Client: Which surface does this minibinder cover? The target is the bacterial Type VII secretion system extracellular protein C.

Its sequence is: MNFNDIETMVKSKFKDIKKHAEEIAHEIEVRSGYLRKAEQYKRLEFNLSIALDDVESTAKDVQTAKSSANKDSVSVKGKAPNTLYIEKRNLMKQKLEMLGEDIDKNKESLQKAKGIAGEKASEYFNKAMN

The 81-residue starting design is: ESMKESVKDQKEHLKDFKKDFVDDDDDDDEDGKKAKKIYKRYKRAFKTVIYVVKFLDEDDDDDDDDDDFDFDFDFDDDDDD

A model of the two together, with the target as the first chain:
Amino acid sequence: MNFNDIETMVKSKFKDIKKHAEEIAHEIEVRSGYLRKAEQYKRLEFNLSIALDDVESTAKDVQTAKSSANKDSVSVKGKAPNTLYIEKRNLMKQKLEMLGEDIDKNKESLQKAKGIAGEKASEYFNKAMN
Amino acid sequence: ESMKESVKDQKEHLKDFKKDFVDDDDDDDEDGKKAKKIYKRYKRAFKTVIYVVKFLDEDDDDDDDDDDFDFDFDFDDDDDD
């Protein structure tokens, strides 16, 4: 084995190291892309959780207001109720029922979207780790 | 699709609720205060529902990895209007 053979082996070793480093850099870039998507979906999941809490709180407020309207129609004895006041409370009860139905549909949509966002966040995180 | 039509109907329901029960001339009434709270809280959540409907519509195609979720929740819809 002569000096030229040793030099050739060293240059081949550096070429292999450079190629391996380039492969690692490419893999890091791909995994960074997966991590970015995982973060985006996790952020979406968190925002949907906040919106879901708002929807649930609003649903409780709507049910409380509906219950109060039903009771007050019987217990407002200190005022002589007139037809305009009674009609306004009945209209509010009707509109609260309508909003309650809308809120229930929205809750289902948000729960589904939150589940999907969580699943995609986990999917991309797993891709980034393996 | 039907979720977009449902969102349009719900927007009109919310607008009617504001018009009927959130007007300033009822501010001192207990029911008026409750209506304002319900309206403001639901409007915020409803903006997120609009985003979700768009998200679910666009997620049917599986070739959209690079232009998907611009998580820009800035709808120009002000809650004071």

Consultant: It covers a long helical face where hydrophobic side chains lie among charged and polar ones. The binder's first helix follows the target from Leu91 to Asn106. Its second reaches from target Tyr41 to Val62 and also meets Ile103, Leu110 and Ala113. All structures and binding outcomes here are computed, and none is measured in a laboratory.

Client: The first round puts p.Phe21Arg into the binder. What happens?

Consultant: Predicted affinity is about the same, so the starting sequence remains the working design. Phe21, in the first helix, rests against target Leu91, Met92 and Lys95, while arginine keeps only Met92. New salt bridges from binder Asp20 and Asp25 to target Lys95 and Lys88, respectively, may offset the lost packing.

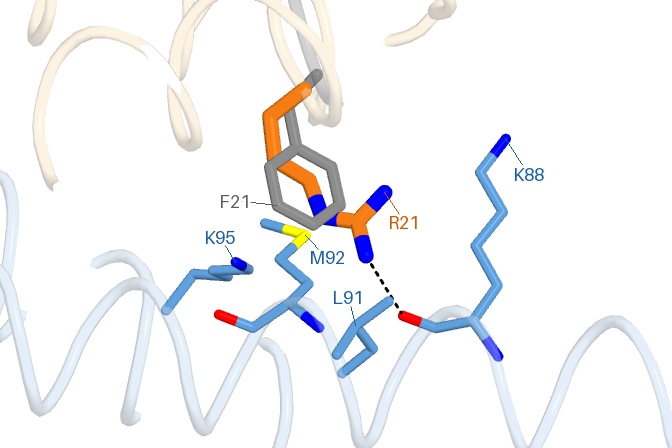
Mutation p.Phe21Arg, with the old side chain gray, the new one orange, and target Lys88, Leu91, Met92 and Lys95 blue. These views use one predicted model apiece and draw its polar contacts as dashes; the text goes by what most predictions agree on, which may be fewer bonds.

Client: What about p.Leu14Phe, p.Phe21Glu and p.Asp59Glu together?

Consultant: That scores below the working design and is dropped. Beforehand, binder Leu14 grazes target Leu99, Phe21 covers the patch around target Met92, and loop residue Asp59 has no steady partner. The variant cannot be placed reliably, so its contacts are unknown. Glutamate may suit that largely nonpolar patch poorly, but no single mutation can be blamed.

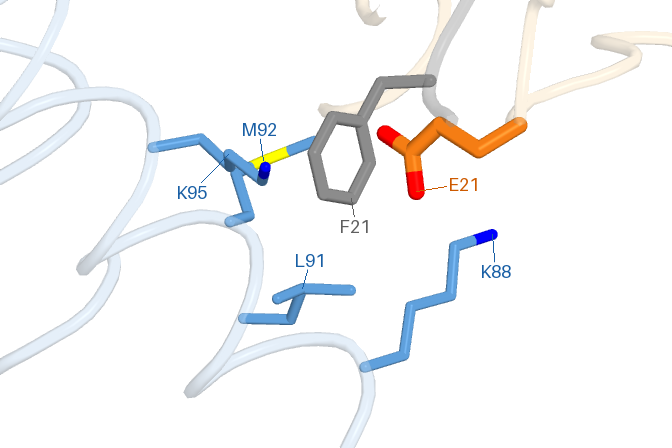
Mutation p.Phe21Glu, laid onto the earlier design's pose, beside target Lys88, Leu91, Met92 and Lys95.

Client: And p.Gln10Ser with p.Asp31Asn and p.Ile38Asp?

Consultant: Predicted affinity is lower, and none is kept. Binder Gln10 hydrogen-bonds to target Asn106, Asp31 forms a salt bridge with target Arg89, and Ile38 lies against target Asp61 and Val62. No dependable arrangement emerges afterward. An aspartate beside target Asp61 could be repelled, though the other two changes may matter too.

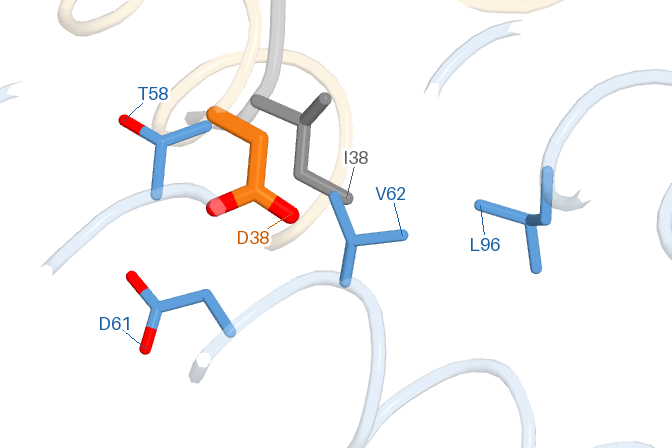
Mutation p.Ile38Asp among target Thr58, Asp61, Val62 and Leu96.

Client: How does p.Asp59Thr fare?

Consultant: It scores level with the working design and is not adopted. This loop position goes from having no steady contact to brushing target Tyr41, and binder Phe69 picks up target Gln40. These additions apparently count for little.

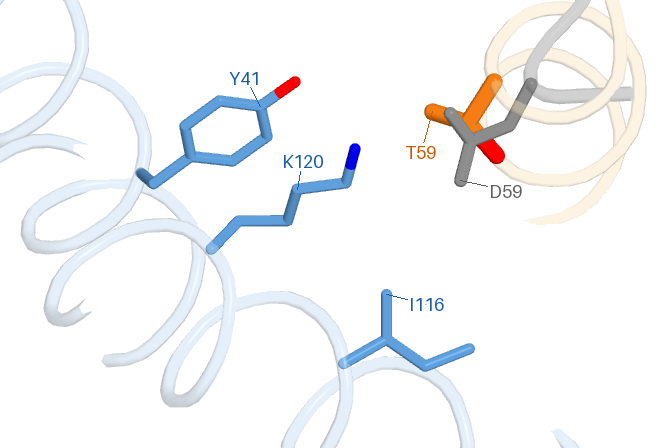
Mutation p.Asp59Thr with target Tyr41, Ile116 and Lys120.

Client: What does p.Phe17Leu do?

Consultant: The binder becomes less likely to bind, by the model, so Phe17 stays. Its ring extends from the first helix onto target Leu96 and Leu99, whereas the leucine variant has no trustworthy placement. Leucine is also hydrophobic, which suggests that the ring's size or flat shape matters here.

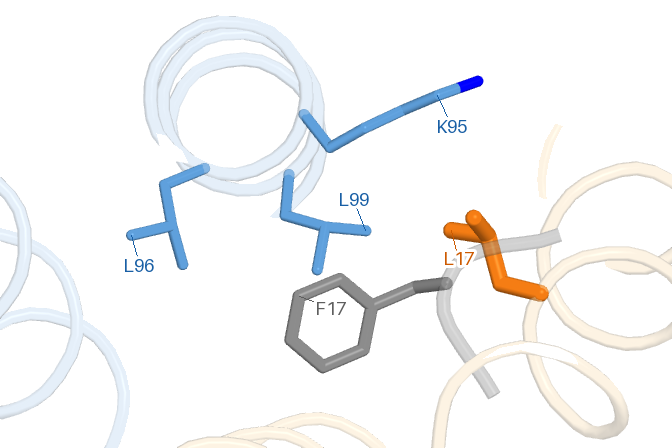
Mutation p.Phe17Leu, laid onto the earlier design's pose, near target Lys95, Leu96 and Leu99.

Client: What comes of p.Phe21Val?

Consultant: Predicted affinity is higher, and this becomes the working design. Valine gives up target Leu91 but holds Met92 and Lys95. Binder Phe17 and Asp20 now also meet target Lys95, the aspartate through a salt bridge. A compact nonpolar side chain may let its neighbors settle closer while preserving more packing than arginine does.

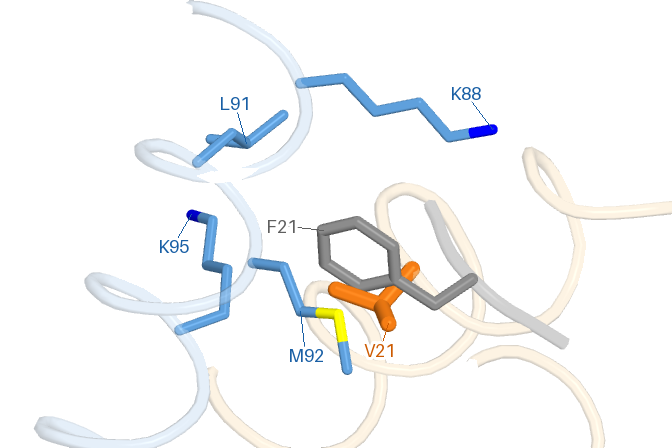
Mutation p.Phe21Val facing target Lys88, Leu91, Met92 and Lys95.

Client: How about p.Phe46Tyr?

Consultant: It scores far below the working design and is discarded. Phe46, in the second helix, only skims target Asn106, and with tyrosine the binder's position is uncertain. That light contact does not explain so large a loss. Perhaps the added hydroxyl disturbs the binder's own packing.

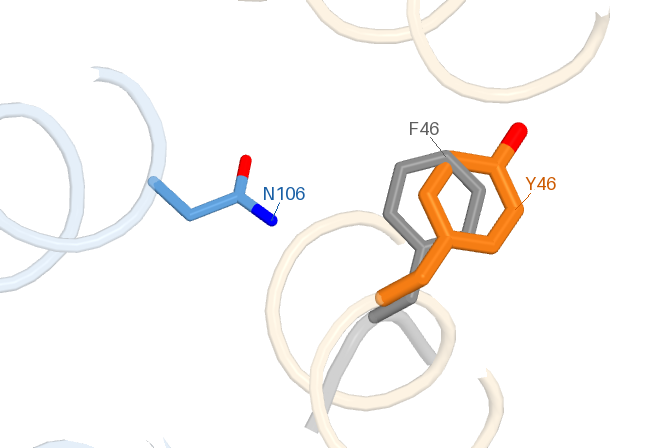
Mutation p.Phe46Tyr beside target Asn106.

Client: This round has p.Arg41Lys. What is the result?

Consultant: Predicted affinity is essentially unchanged, so the working design stands. Arg41, in the second helix, lies along target Asp54, Ser57 and Thr58 and forms a salt bridge with Asp61. Lysine retains that bridge and hydrogen-bonds to target Ser57, which may compensate for its narrower reach.

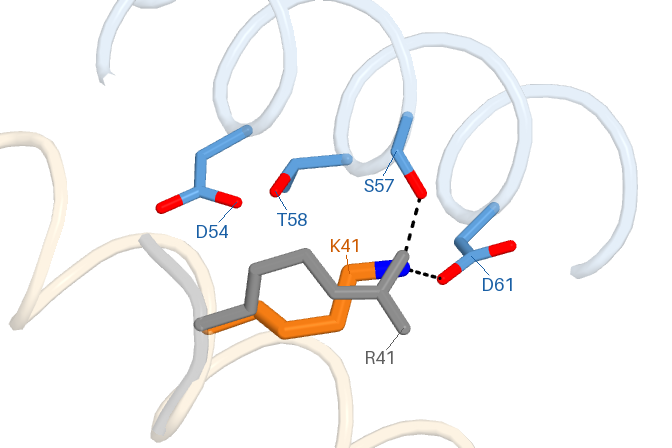
Mutation p.Arg41Lys with target Asp54, Ser57, Thr58 and Asp61.

Client: And p.Asp20Trp?

Consultant: By the model, that design is less likely to bind, and Asp20 is retained. Tryptophan trades the salt bridge with target Lys95 for contact with Leu91 and Met92. Binder Asp16 takes over the bridge, but Val21 loses its hold on target Met92 and Lys95. The bulky ring seems to gain its place at its neighbor's expense.

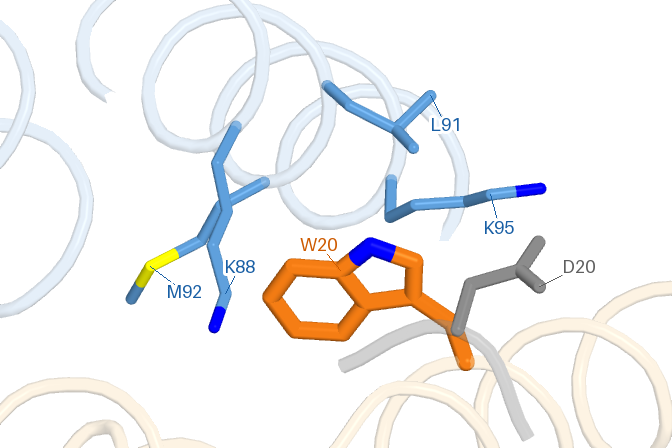
Mutation p.Asp20Trp near target Lys88, Leu91, Met92 and Lys95.

Client: What follows from p.Gln10Ala, p.Ile38Arg and p.Thr48Phe?

Consultant: Predicted affinity is much lower, so all three are left behind. The variant yields no reliable complex. Alanine cannot make glutamine's hydrogen bond to target Asn106, arginine puts a long charged group where isoleucine meets target Val62, and phenylalanine adds bulk where threonine meets target Ala51. Any of these could contribute.

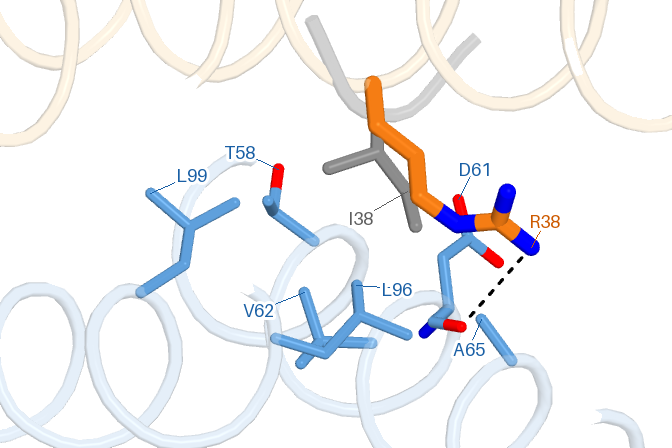
Mutation p.Ile38Arg among target Thr58, Asp61, Val62, Ala65, Leu96 and Leu99.

Client: Where does p.Ala45Asn land?

Consultant: It scores above the working design and replaces it. Ala45, in the second helix, only just reaches target Ala51, Asp54 and Val55. Asparagine sits against target Asp54 and Val55 and hydrogen-bonds to Thr58, plausibly filling a partly polar gap. Binder Arg41 and Tyr42 lose contact with target Thr58, while binder Val52, Phe73 and Phe75 gain target Leu110, Asn47 and Ala51, respectively.

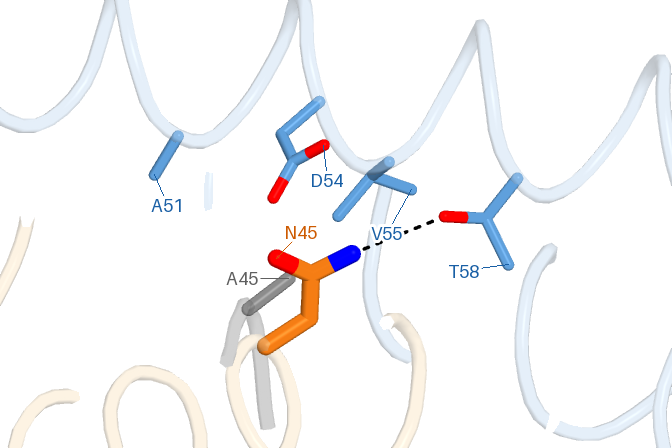
Mutation p.Ala45Asn facing target Ala51, Asp54, Val55 and Thr58.

Client: What about p.Val21Phe, p.Glu30Asp and p.Asn45Ala?

Consultant: That combination is far less likely to bind, by the model, and is dropped. Phenylalanine adds target Lys88 and Leu91, but binder Phe17 and Asp20 lose target Lys95. Alanine keeps target Val55 without the hydrogen bond to Thr58, and binder position 30 has no steady partner either way. Undoing two earlier gains probably explains the fall, though their shares cannot be separated.

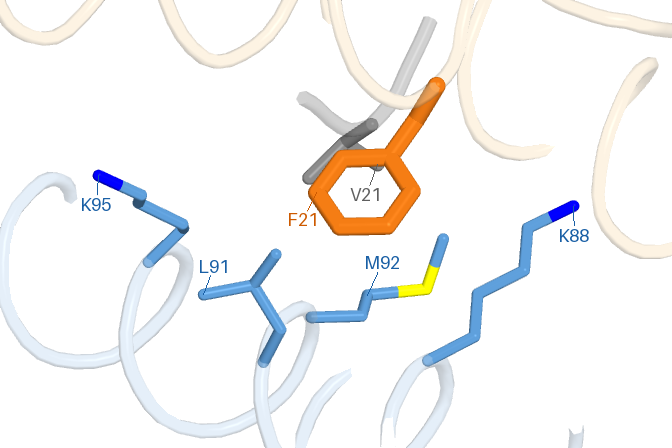
Mutation p.Val21Phe with target Lys88, Leu91, Met92 and Lys95.

Client: How does a round of p.Asp24Tyr, p.Arg41Lys and p.Arg44Thr turn out?

Consultant: Predicted affinity is higher, and all three enter the working design. In the binder's loop, Tyr24 leans against target Lys88, replacing a backbone hydrogen bond, and Asp25 gains a salt bridge to that lysine. Binder Lys41 keeps the bridge to target Asp61 and hydrogen-bonds to Ser57. Both arginines' bridges to target Asp54 disappear, and Thr44 finds no steady partner. The lysine swap alone is neutral in an earlier round, so the loop may be responsible, but nothing isolates it.

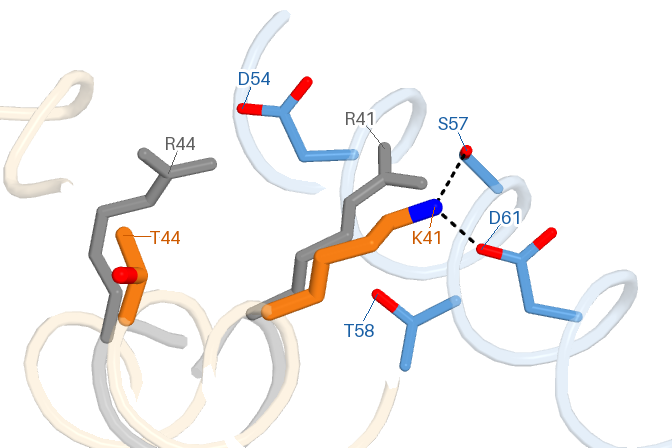
Mutations p.Arg41Lys and p.Arg44Thr beside target Asp54, Ser57, Thr58 and Asp61.

Client: And p.Lys41Leu, p.Asn45Gln and p.Asp72Ser?

Consultant: The variant scores about even with the working design and is not carried forward. Leucine loses the polar bonds to target Ser57 and Asp61, and serine loses a loop salt bridge to target Arg43. Glutamine keeps the hydrogen bond to target Thr58 and adds one to the backbone of Asp54. With new polar contacts elsewhere, including binder Asp27 to target Lys88, gains and losses may cancel.

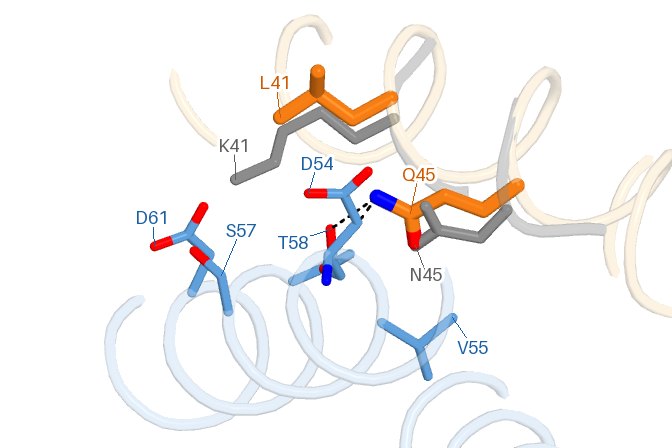
Mutations p.Asn45Gln and p.Lys41Leu with target Asp54, Val55, Ser57, Thr58 and Asp61.

Client: What is the effect of p.Val49Ala?

Consultant: Predicted affinity is far lower, so Val49 stays. From the second helix, valine presses against target Asn106 and Leu110, whereas alanine scarcely reaches Leu110. Removing two methyl groups probably leaves a hollow that new contacts elsewhere cannot make up for.

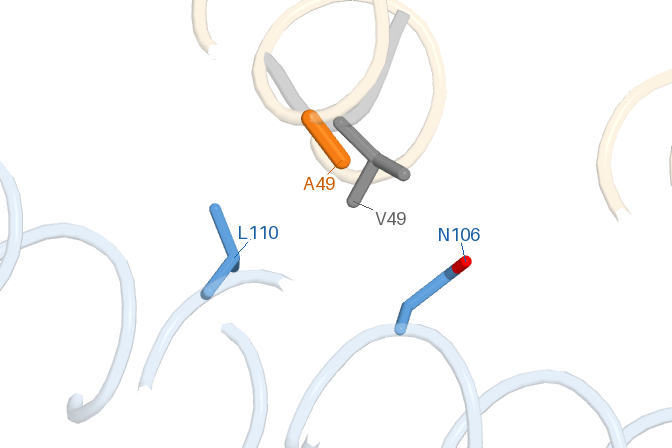
Mutation p.Val49Ala near target Asn106 and Leu110.

Client: How do p.His13Ser, p.Val21Tyr and p.Tyr42Leu do together?

Consultant: They score far below the working design and are set aside. Beforehand, binder His13 touches target Met98 and hydrogen-bonds to Asp102, Val21 meets target Met92 and Lys95, and Tyr42 meets target Ile103. The variant's placement is too uncertain to say which contacts survive or which mutation costs most.

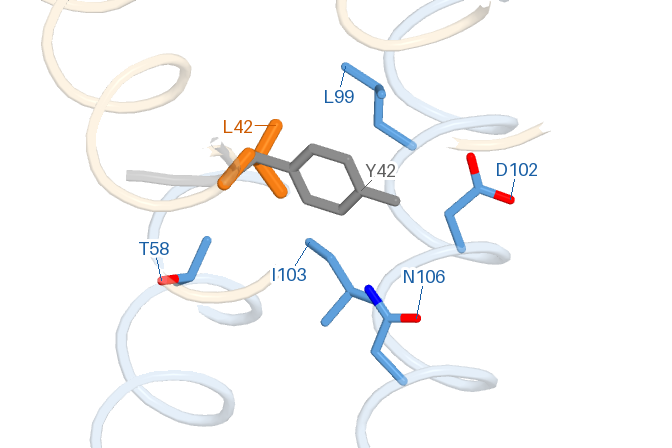
Mutation p.Tyr42Leu among target Thr58, Leu99, Asp102, Ile103 and Asn106.

Client: What about p.Tyr42Phe?

Consultant: It is more likely to bind, by the model, and becomes the working design. Tyrosine at this stage contacts only target Ile103, while phenylalanine reaches Leu99 and Asp102 as well. Without its hydroxyl, the ring may sit more comfortably against these mostly nonpolar neighbors.

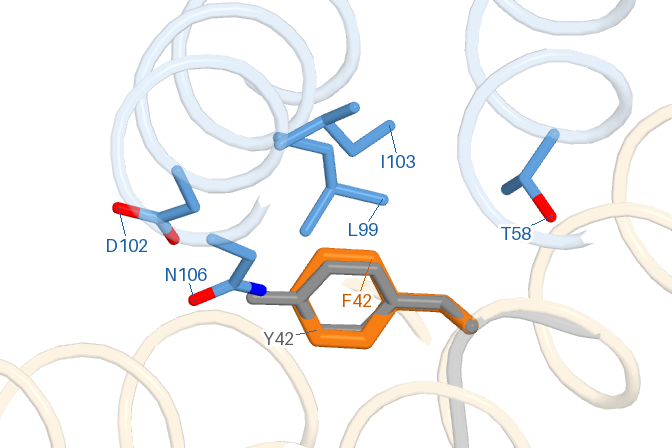
Mutation p.Tyr42Phe with target Thr58, Leu99, Asp102, Ile103 and Asn106.

Client: And p.Phe46Ile?

Consultant: Predicted affinity is much lower, and Phe46 is kept. Isoleucine loses the faint contact with target Asn106, and binder Val52 loses target Ala113, although binder Met3 and Phe42 gain target Ser109 and Thr58. These shifts hardly explain the size of the drop. Since tyrosine also fares badly, phenylalanine may support the binder's own shape.

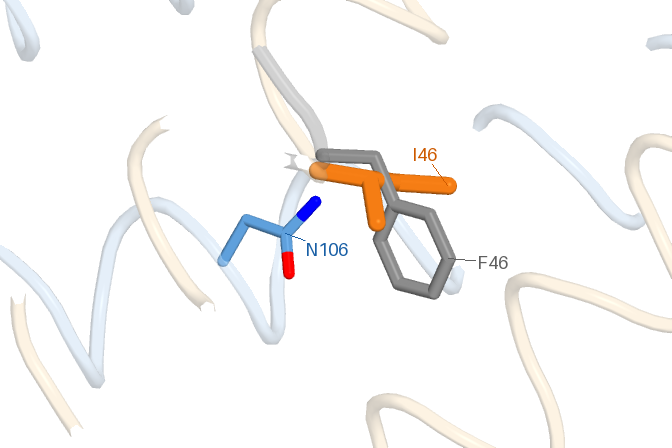
Mutation p.Phe46Ile beside target Asn106.

Client: Which design comes out best overall?

Consultant: The one carrying p.Phe21Val, p.Asp24Tyr, p.Arg41Lys, p.Tyr42Phe, p.Arg44Thr and p.Ala45Asn. Its predicted affinity is far higher than the starting design's, and its interface is modelled with confidence.

Its sequence is: ESMKESVKDQKEHLKDFKKDVVDYDDDDDEDGKKAKKIYKKFKTNFKTVIYVVKFLDEDDDDDDDDDDFDFDFDFDDDDDD

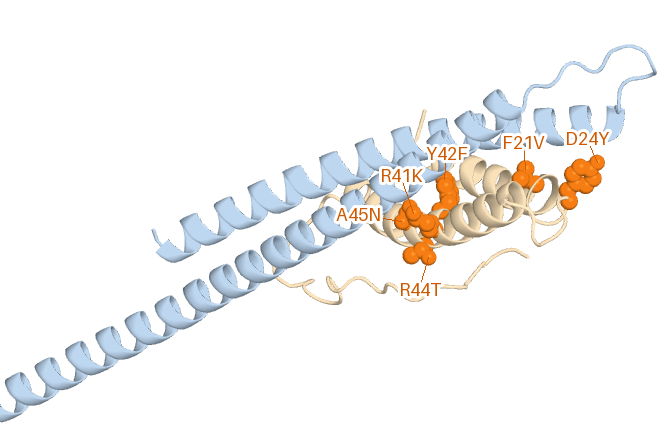
The whole final complex, with the target pale blue, the binder pale orange, and side chains that differ from the start as orange spheres.

Client: So what does this target want from a binder?

Consultant: The predictions favor closely fitted hydrophobic side chains: binder Phe17 and Phe42 around target Leu99, a compact Val21 by target Met92, and Val49 against target Leu110. They also favor keeping binder Phe46, despite its slight contact.

Around these, they favor matched polar partners. An amide at binder position 45 reaches target Thr58, acidic Asp20 and Asp25 pair with target Lys95 and Lys88, and either lysine or arginine at binder position 41 pairs with target Asp61. Binder Gln10 and His13 supply hydrogen bonds and Tyr24 adds packing, though none is changed alone, so their individual worth is uncertain.

The predictions argue against shrinking binder Phe17 or Val49, putting tryptophan at position 20, or replacing Phe46 with tyrosine or isoleucine. Charge at binder position 38 also looks unfavorable, though that evidence comes only from combined mutations.